# A minibinder for a Ty1/copia-type reverse transcriptase domain

The surface we are covering combines a patch of helices, rich in tyrosine and methionine, with neighboring strands whose backbone is open to hydrogen bonding. It belongs to a reverse transcriptase Ty1/copia-type domain-containing protein from fabids. Our 64-residue binder lays three helices and a strand across it.

Target: MTDLGLMSFFLGMEVKQDHGGVFICQKMYAREILKKLRMEDSKSTITPMNQKEQFSKDDGADKVEEHQFRSLIGCLMYLTTTRPDIMFVVSMLSRFMHCASEVHLQAAKQIVRYVKGTVDYGVKYTHS

Starting binder: QIPELFANFNPGGVAKVSKKKQLKFYKKLLKKLDSKERKQIKKLIKILDKFSSDDEITVEFQKN

Co-folded model of the target and the binder:
Amino acid sequence: MTDLGLMSFFLGMEVKQDHGGVFICQKMYAREILKKLRMEDSKSTITPMNQKEQFSKDDGADKVEEHQFRSLIGCLMYLTTTRPDIMFVVSMLSRFMHCASEVHLQAAKQIVRYVKGTVDYGVKYTHS
Amino acid sequence: QIPELFANFNPGGVAKVSKKKQLKFYKKLLKKLDSKERKQIKKLIKILDKFSSDDEITVEFQKN
């Protein structure tokens, strides 16, 4: 029987199963992203995206190095497995991976600052 | 396209979802991610698949 709570780690995922369901988060993975970006000491934000913000391909801002932006979005896409709250904005920014501007990069960094303030959040699946 | 389930999910949010649609989302990520991340998502798919035989499950976005 598996009606007792269990806590285990995947590499990059943390899984806790109990009578009520399965909780999954990526706290350590989120901390690794912060370290790689040198954002461990950055101020957190409470929203993953500014209200009414819209992104466009040719927004007049300087272009950023494509490989750098693709790598960051790749990390954030993986994080969406346990972060439904960032899924919309990550999906939106992923459209610009080959043509990213400084505006897109700063929007991606805002997602990271939001994750920093919510690093211990995850998804819990329970029976309906 | 983003699954409708997650379009405006906030901390503390709760939704009932199709287990099939949730598994489909994870399977789509397999195509976008590298081999290390794919391995972890495959394990997650197995956990979710074994967790419940119900067609619908409840998802909460919450603090540990």

All structures and effects here come from computational prediction, and real binding may differ. Edits always refer to the binder, and the starting sequence is our current lead.

## The binder's two ends and the target's helices

We begin with I2M, L29I and K63S. I2 rests on target F88, L29 grazes target M77, T80 and T81, and K63 meets target D120 and Y121. With these edits, predicted affinity stays about where it was. M2 finds no steady partner, I29 settles on target T81, and S63 keeps the lysine's contacts, suggesting that its charge is dispensable.

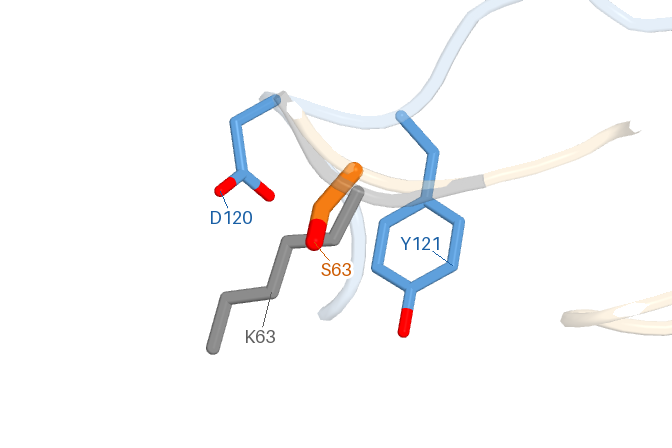
K63S beside target D120 and Y121, with the old side chain gray, the new one orange and target residues blue. The close-ups each come from a single predicted structure, whose polar contacts are dashed; some don't hold up in repeat predictions, and the text doesn't count them.

Next come S52G and F61Y. S52 hydrogen-bonds to target H127, while F61 nestles among target R83, P84, D85, Y121 and G122. This variant looks like a far worse binder than the current lead in the prediction. No reliable pose emerges. The added hydroxyl may crowd the pocket, or glycine may loosen the loop.

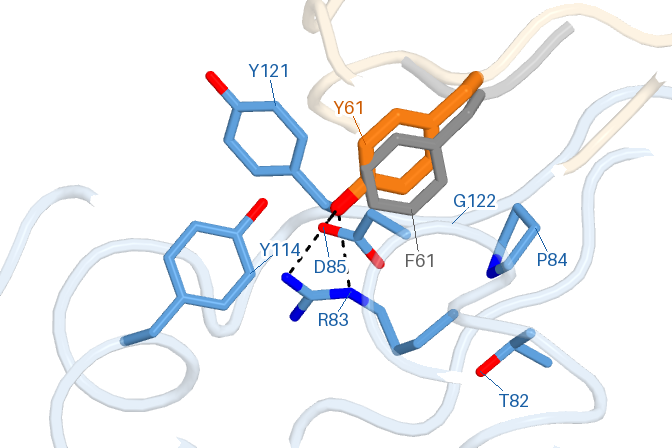
F61Y among target R83, P84, D85 and Y121.

Now take F25L, K63I and N64F. F25 lies against target M87, K63 against target D120 and Y121, and N64 touches target F23 and bonds to target D120's backbone. The predicted effect is neutral. L25 only brushes its partner, I63 keeps its contacts, and F64 trades the backbone bond for contact with target K124, so gains and losses may cancel.

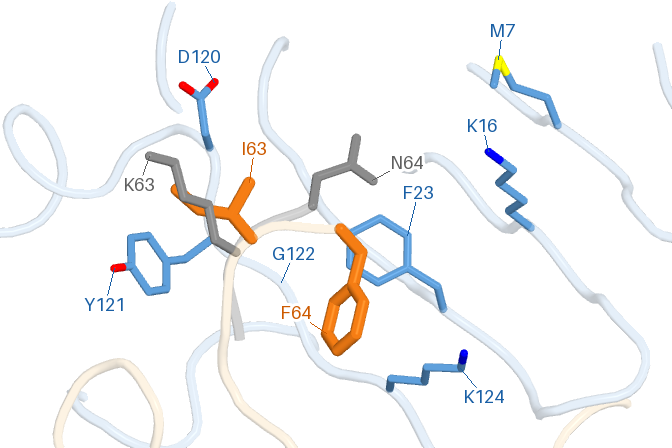
N64F and K63I near target F23, D120, Y121 and K124.

Consider I2Y, Q40F and L44Y. I2 touches target F88, Q40 target L11 and Y78, and L44 target M13 and I24. The computed verdict: a much worse binder. Y2 loses its hold, F40 reaches target M13 and Q26, and Y44 hydrogen-bonds to target Y125, while binder Q22 and Y26 lose their bonds to that tyrosine. The larger rings may displace useful interactions.

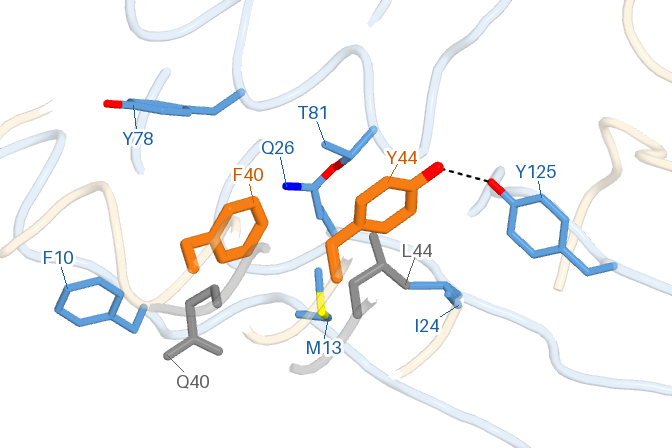
Q40F and L44Y near target M13, Y78, T81 and Y125.

Another design combines E37I, L44Y and F61N. E37 leans on target Y78, L44 on target M13 and I24, and F61 fills the pocket by target P84. Following these edits, the modelled complex shows severely impaired binding. It has no dependable pose. Tyrosine at 44 is again suspect, as is a small polar group replacing the ring at 61.

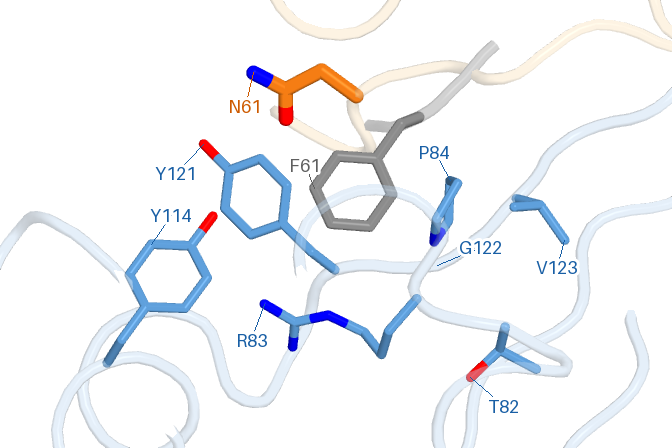
F61N, laid onto the earlier pose, near target R83, P84 and Y121.

## Around the target's T81 and Y125

We turn to Y26Q, K36H and D54T. Y26 bridges target T81's backbone and target Y125 with hydrogen bonds, K36 touches target L11, and D54 skims target H127 and S128. In the model, these edits appear to compromise binding. Q26 bonds to target T80 instead, and H36 and T54 make little contact. Losing the tyrosine bridge is a plausible cause.

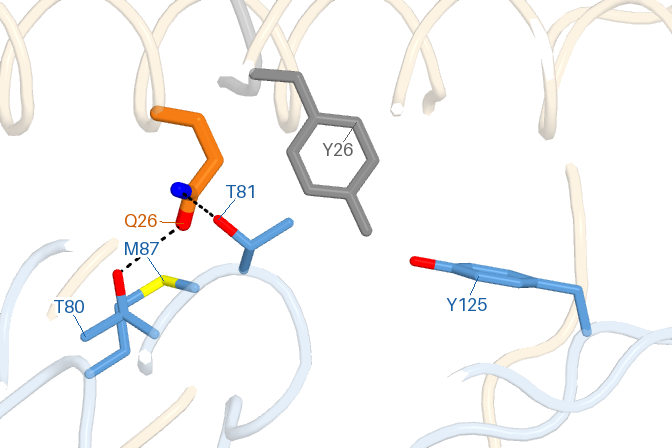
Y26Q near target T80, T81 and Y125.

Next are A7I, Q22E and L48P. A7 has no steady partner, Q22 hydrogen-bonds to target Y125, and L48 presses against that same ring. With these edits, affinity will probably fall sharply. The model cannot place the binder with confidence. Proline inside the third helix may well disrupt it, though no edit is tested alone.

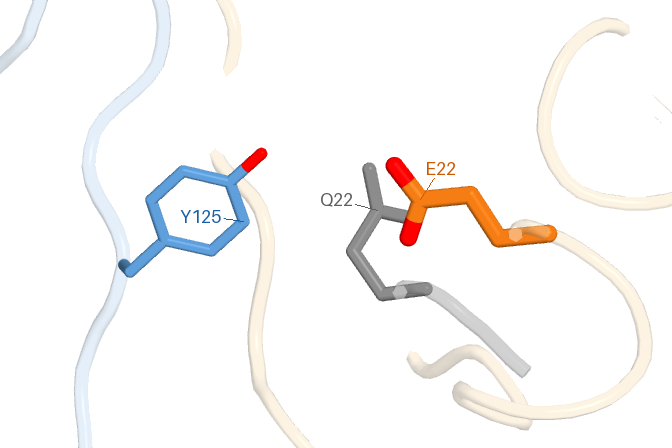
Q22E beside target Y125.

Then come I2V and F61W, changing the contact with target F88 and the ring in the target P84 pocket. The variant is predicted to be a far worse binder than the current lead. V2 keeps its contact, but W61 loses target R83, and binder S52 loses its hydrogen bond. Tryptophan may be too bulky to seat as phenylalanine does.

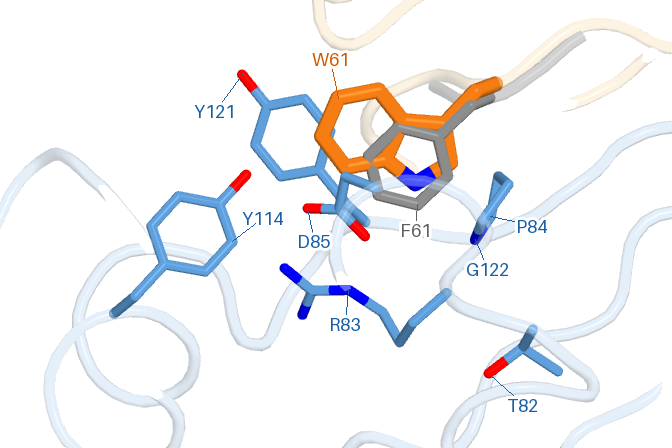
F61W among target R83, P84, D85 and Y121.

## The paired strands

Now try E60D and Q62E. E60 and Q62 pair through their backbones with target K124 and G122, respectively, and Q62 also touches target F23 and K124. The predicted effect is a large reduction in binding. No convincing pose remains. Aspartate favors strands poorly and might undermine the pairing, and the added charge at 62 could contribute.

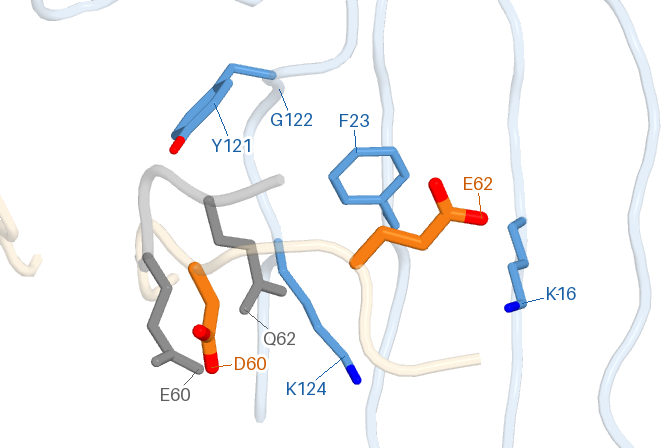
Q62E and E60D, laid onto the earlier pose, near target F23, G122 and K124.

In the same strand we make I57V and Q62V. I57 sits on target Y125, while Q62 touches target F23 and K124 and pairs with target G122. The prediction: a better binder. The valines keep those interactions except the one with target K124. The contacts don't explain the gain, but valine's preference for strands might. Both edits enter the current lead.

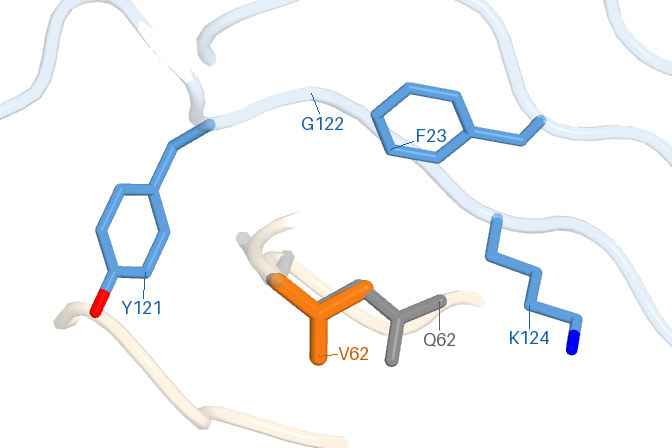
Q62V near target F23, G122 and K124.

## The loop by the target's H127

Next are S52Y and T58N. S52 now only grazes target H127, and T58 pairs with target T126's backbone. Following these edits, the complex shows greatly impaired binding in the model. Y52 makes little contact, while N58 keeps the pairing and adds target S128. Asparagine may support the strand less well than threonine.

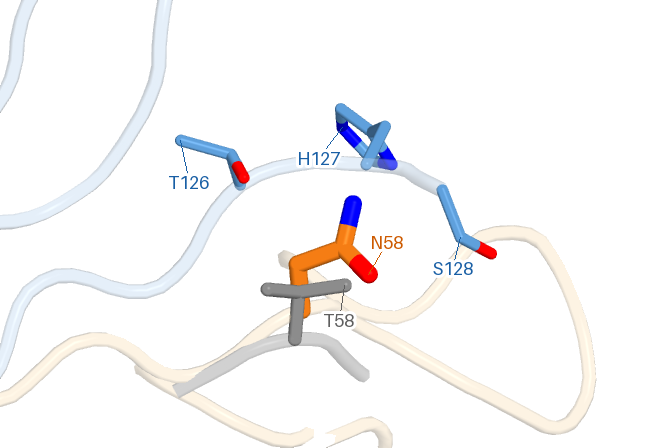
T58N beside target T126, H127 and S128.

Take I41V, F51R and K63P. I41 touches target Y78 and T81, F51 spans target G21, V22 and Y125 through H127, and K63 meets target D120 and Y121. Computationally, the edits appear to weaken binding. V41 loses target T81, P63 loses target D120, and R51 merely brushes target H127. A flexible, charged chain probably covers this patch less well than a ring.

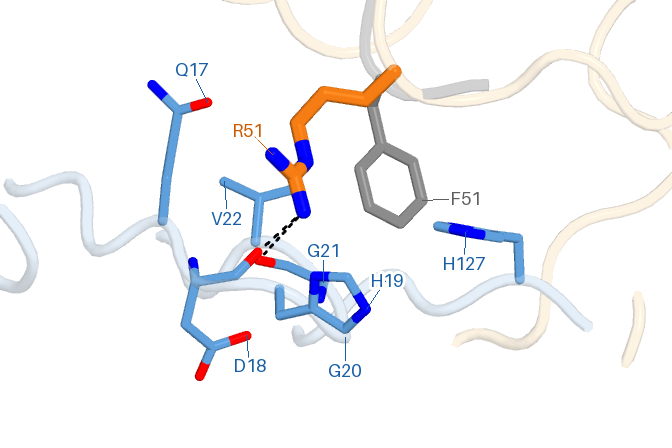
F51R near target G21, V22 and H127.

Now we pair F25L with F51H. F25 rests on target T80 and M87, and F51 covers the patch around target V22. With these edits, predicted affinity drops steeply. The binder shifts, L25 moves to target T81, and H51 retains only target H127. Since F25L appeared in a neutral design, the smaller, more polar ring at 51 is the likelier cause.

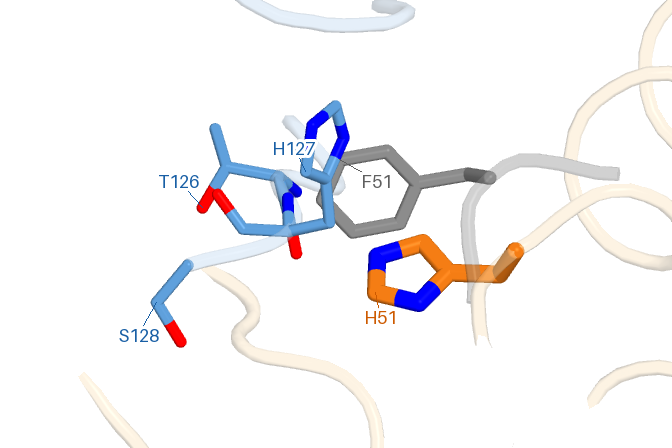
F51H near target T126, H127 and S128, with the old binder laid onto the new pose.

## The target's D3 and the P84 pocket

Consider A7K, E37Q and E60T. A7 grazes target F88, E37 touches target L11 and Y78 close to the like-charged target D3, and E60 pairs with target K124. This variant looks like a better binder than the current lead in the model. K7 lies against target F88, Q37 removes the charge repulsion, and strand-friendly T60 keeps the pairing. Any of these could help, and all are carried forward.

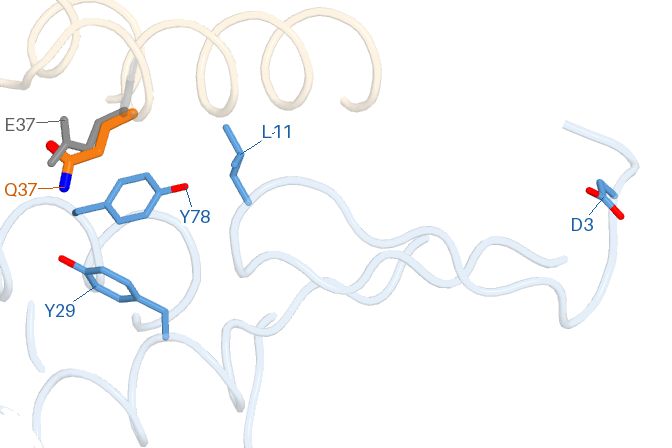
E37Q near target D3, L11 and Y78.

Next come S52Y and F61V. S52 again hydrogen-bonds to target H127, and F61 occupies its pocket. The predicted effect is a reduction in binding. V61 loses target R83 and G122. Y52 bonds to the backbones of target V22 and Y125, but binder F51 loses target Y125 and T126, so the rings may compete.

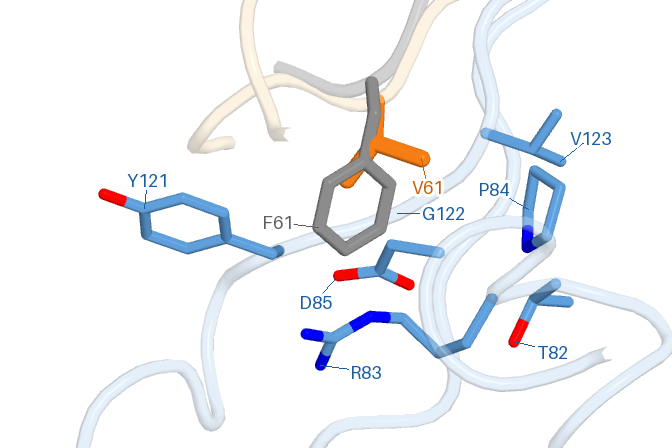
F61V among target R83, P84, D85 and Y121.

We also combine L44I and F61V, where L44 touches target I24 and F61 sits by target P84. The computed result: essentially no change in binding. I44 adds target M13, and V61 again makes fewer contacts. Valine can apparently serve here, perhaps with compensation from I44, which casts more suspicion on S52Y in the previous design.

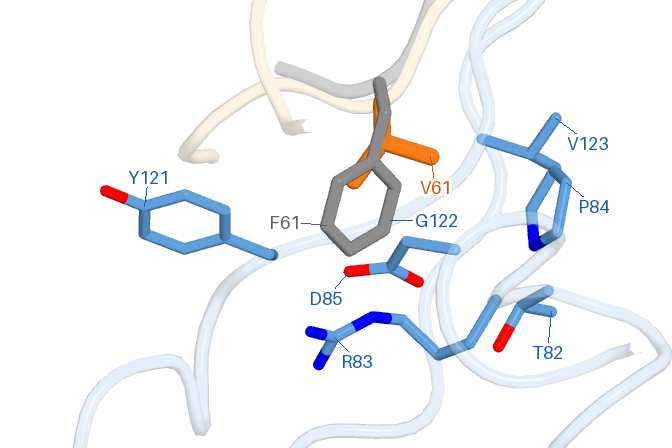
F61V near target P84, D85, Y121 and G122.

## What this surface asks for

The best design carries A7K, E37Q, I57V, E60T and Q62V, and is predicted to bind far better than the start.

Final binder: QIPELFKNFNPGGVAKVSKKKQLKFYKKLLKKLDSKQRKQIKKLIKILDKFSSDDEVTVTFVKN

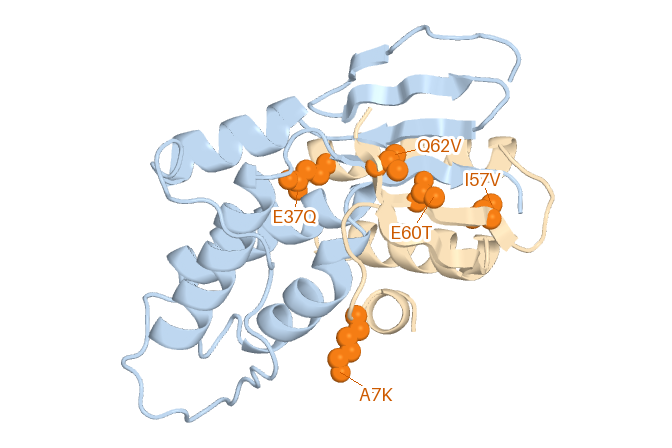
The final complex, target pale blue and binder pale orange, with side chains that differ from the start as orange spheres.

The predictions favor a binder strand paired with target G122, K124 and T126, using valine or threonine at binder positions 57, 58, 60 and 62. They favor binder F51 over target V22, binder Y26 bridging target T81 and Y125, and binder F61 in the target P84 pocket, where valine can be tolerated. Binder positions 41, 44 and 48 suit aliphatic side chains, and 37 an uncharged one near target D3.

Although the edits came in groups, the predictions argue against tyrosine at binder positions 44 and 52, polar replacements at 51, larger or polar residues at 61, aspartate or asparagine in the paired strand, and proline within the third helix.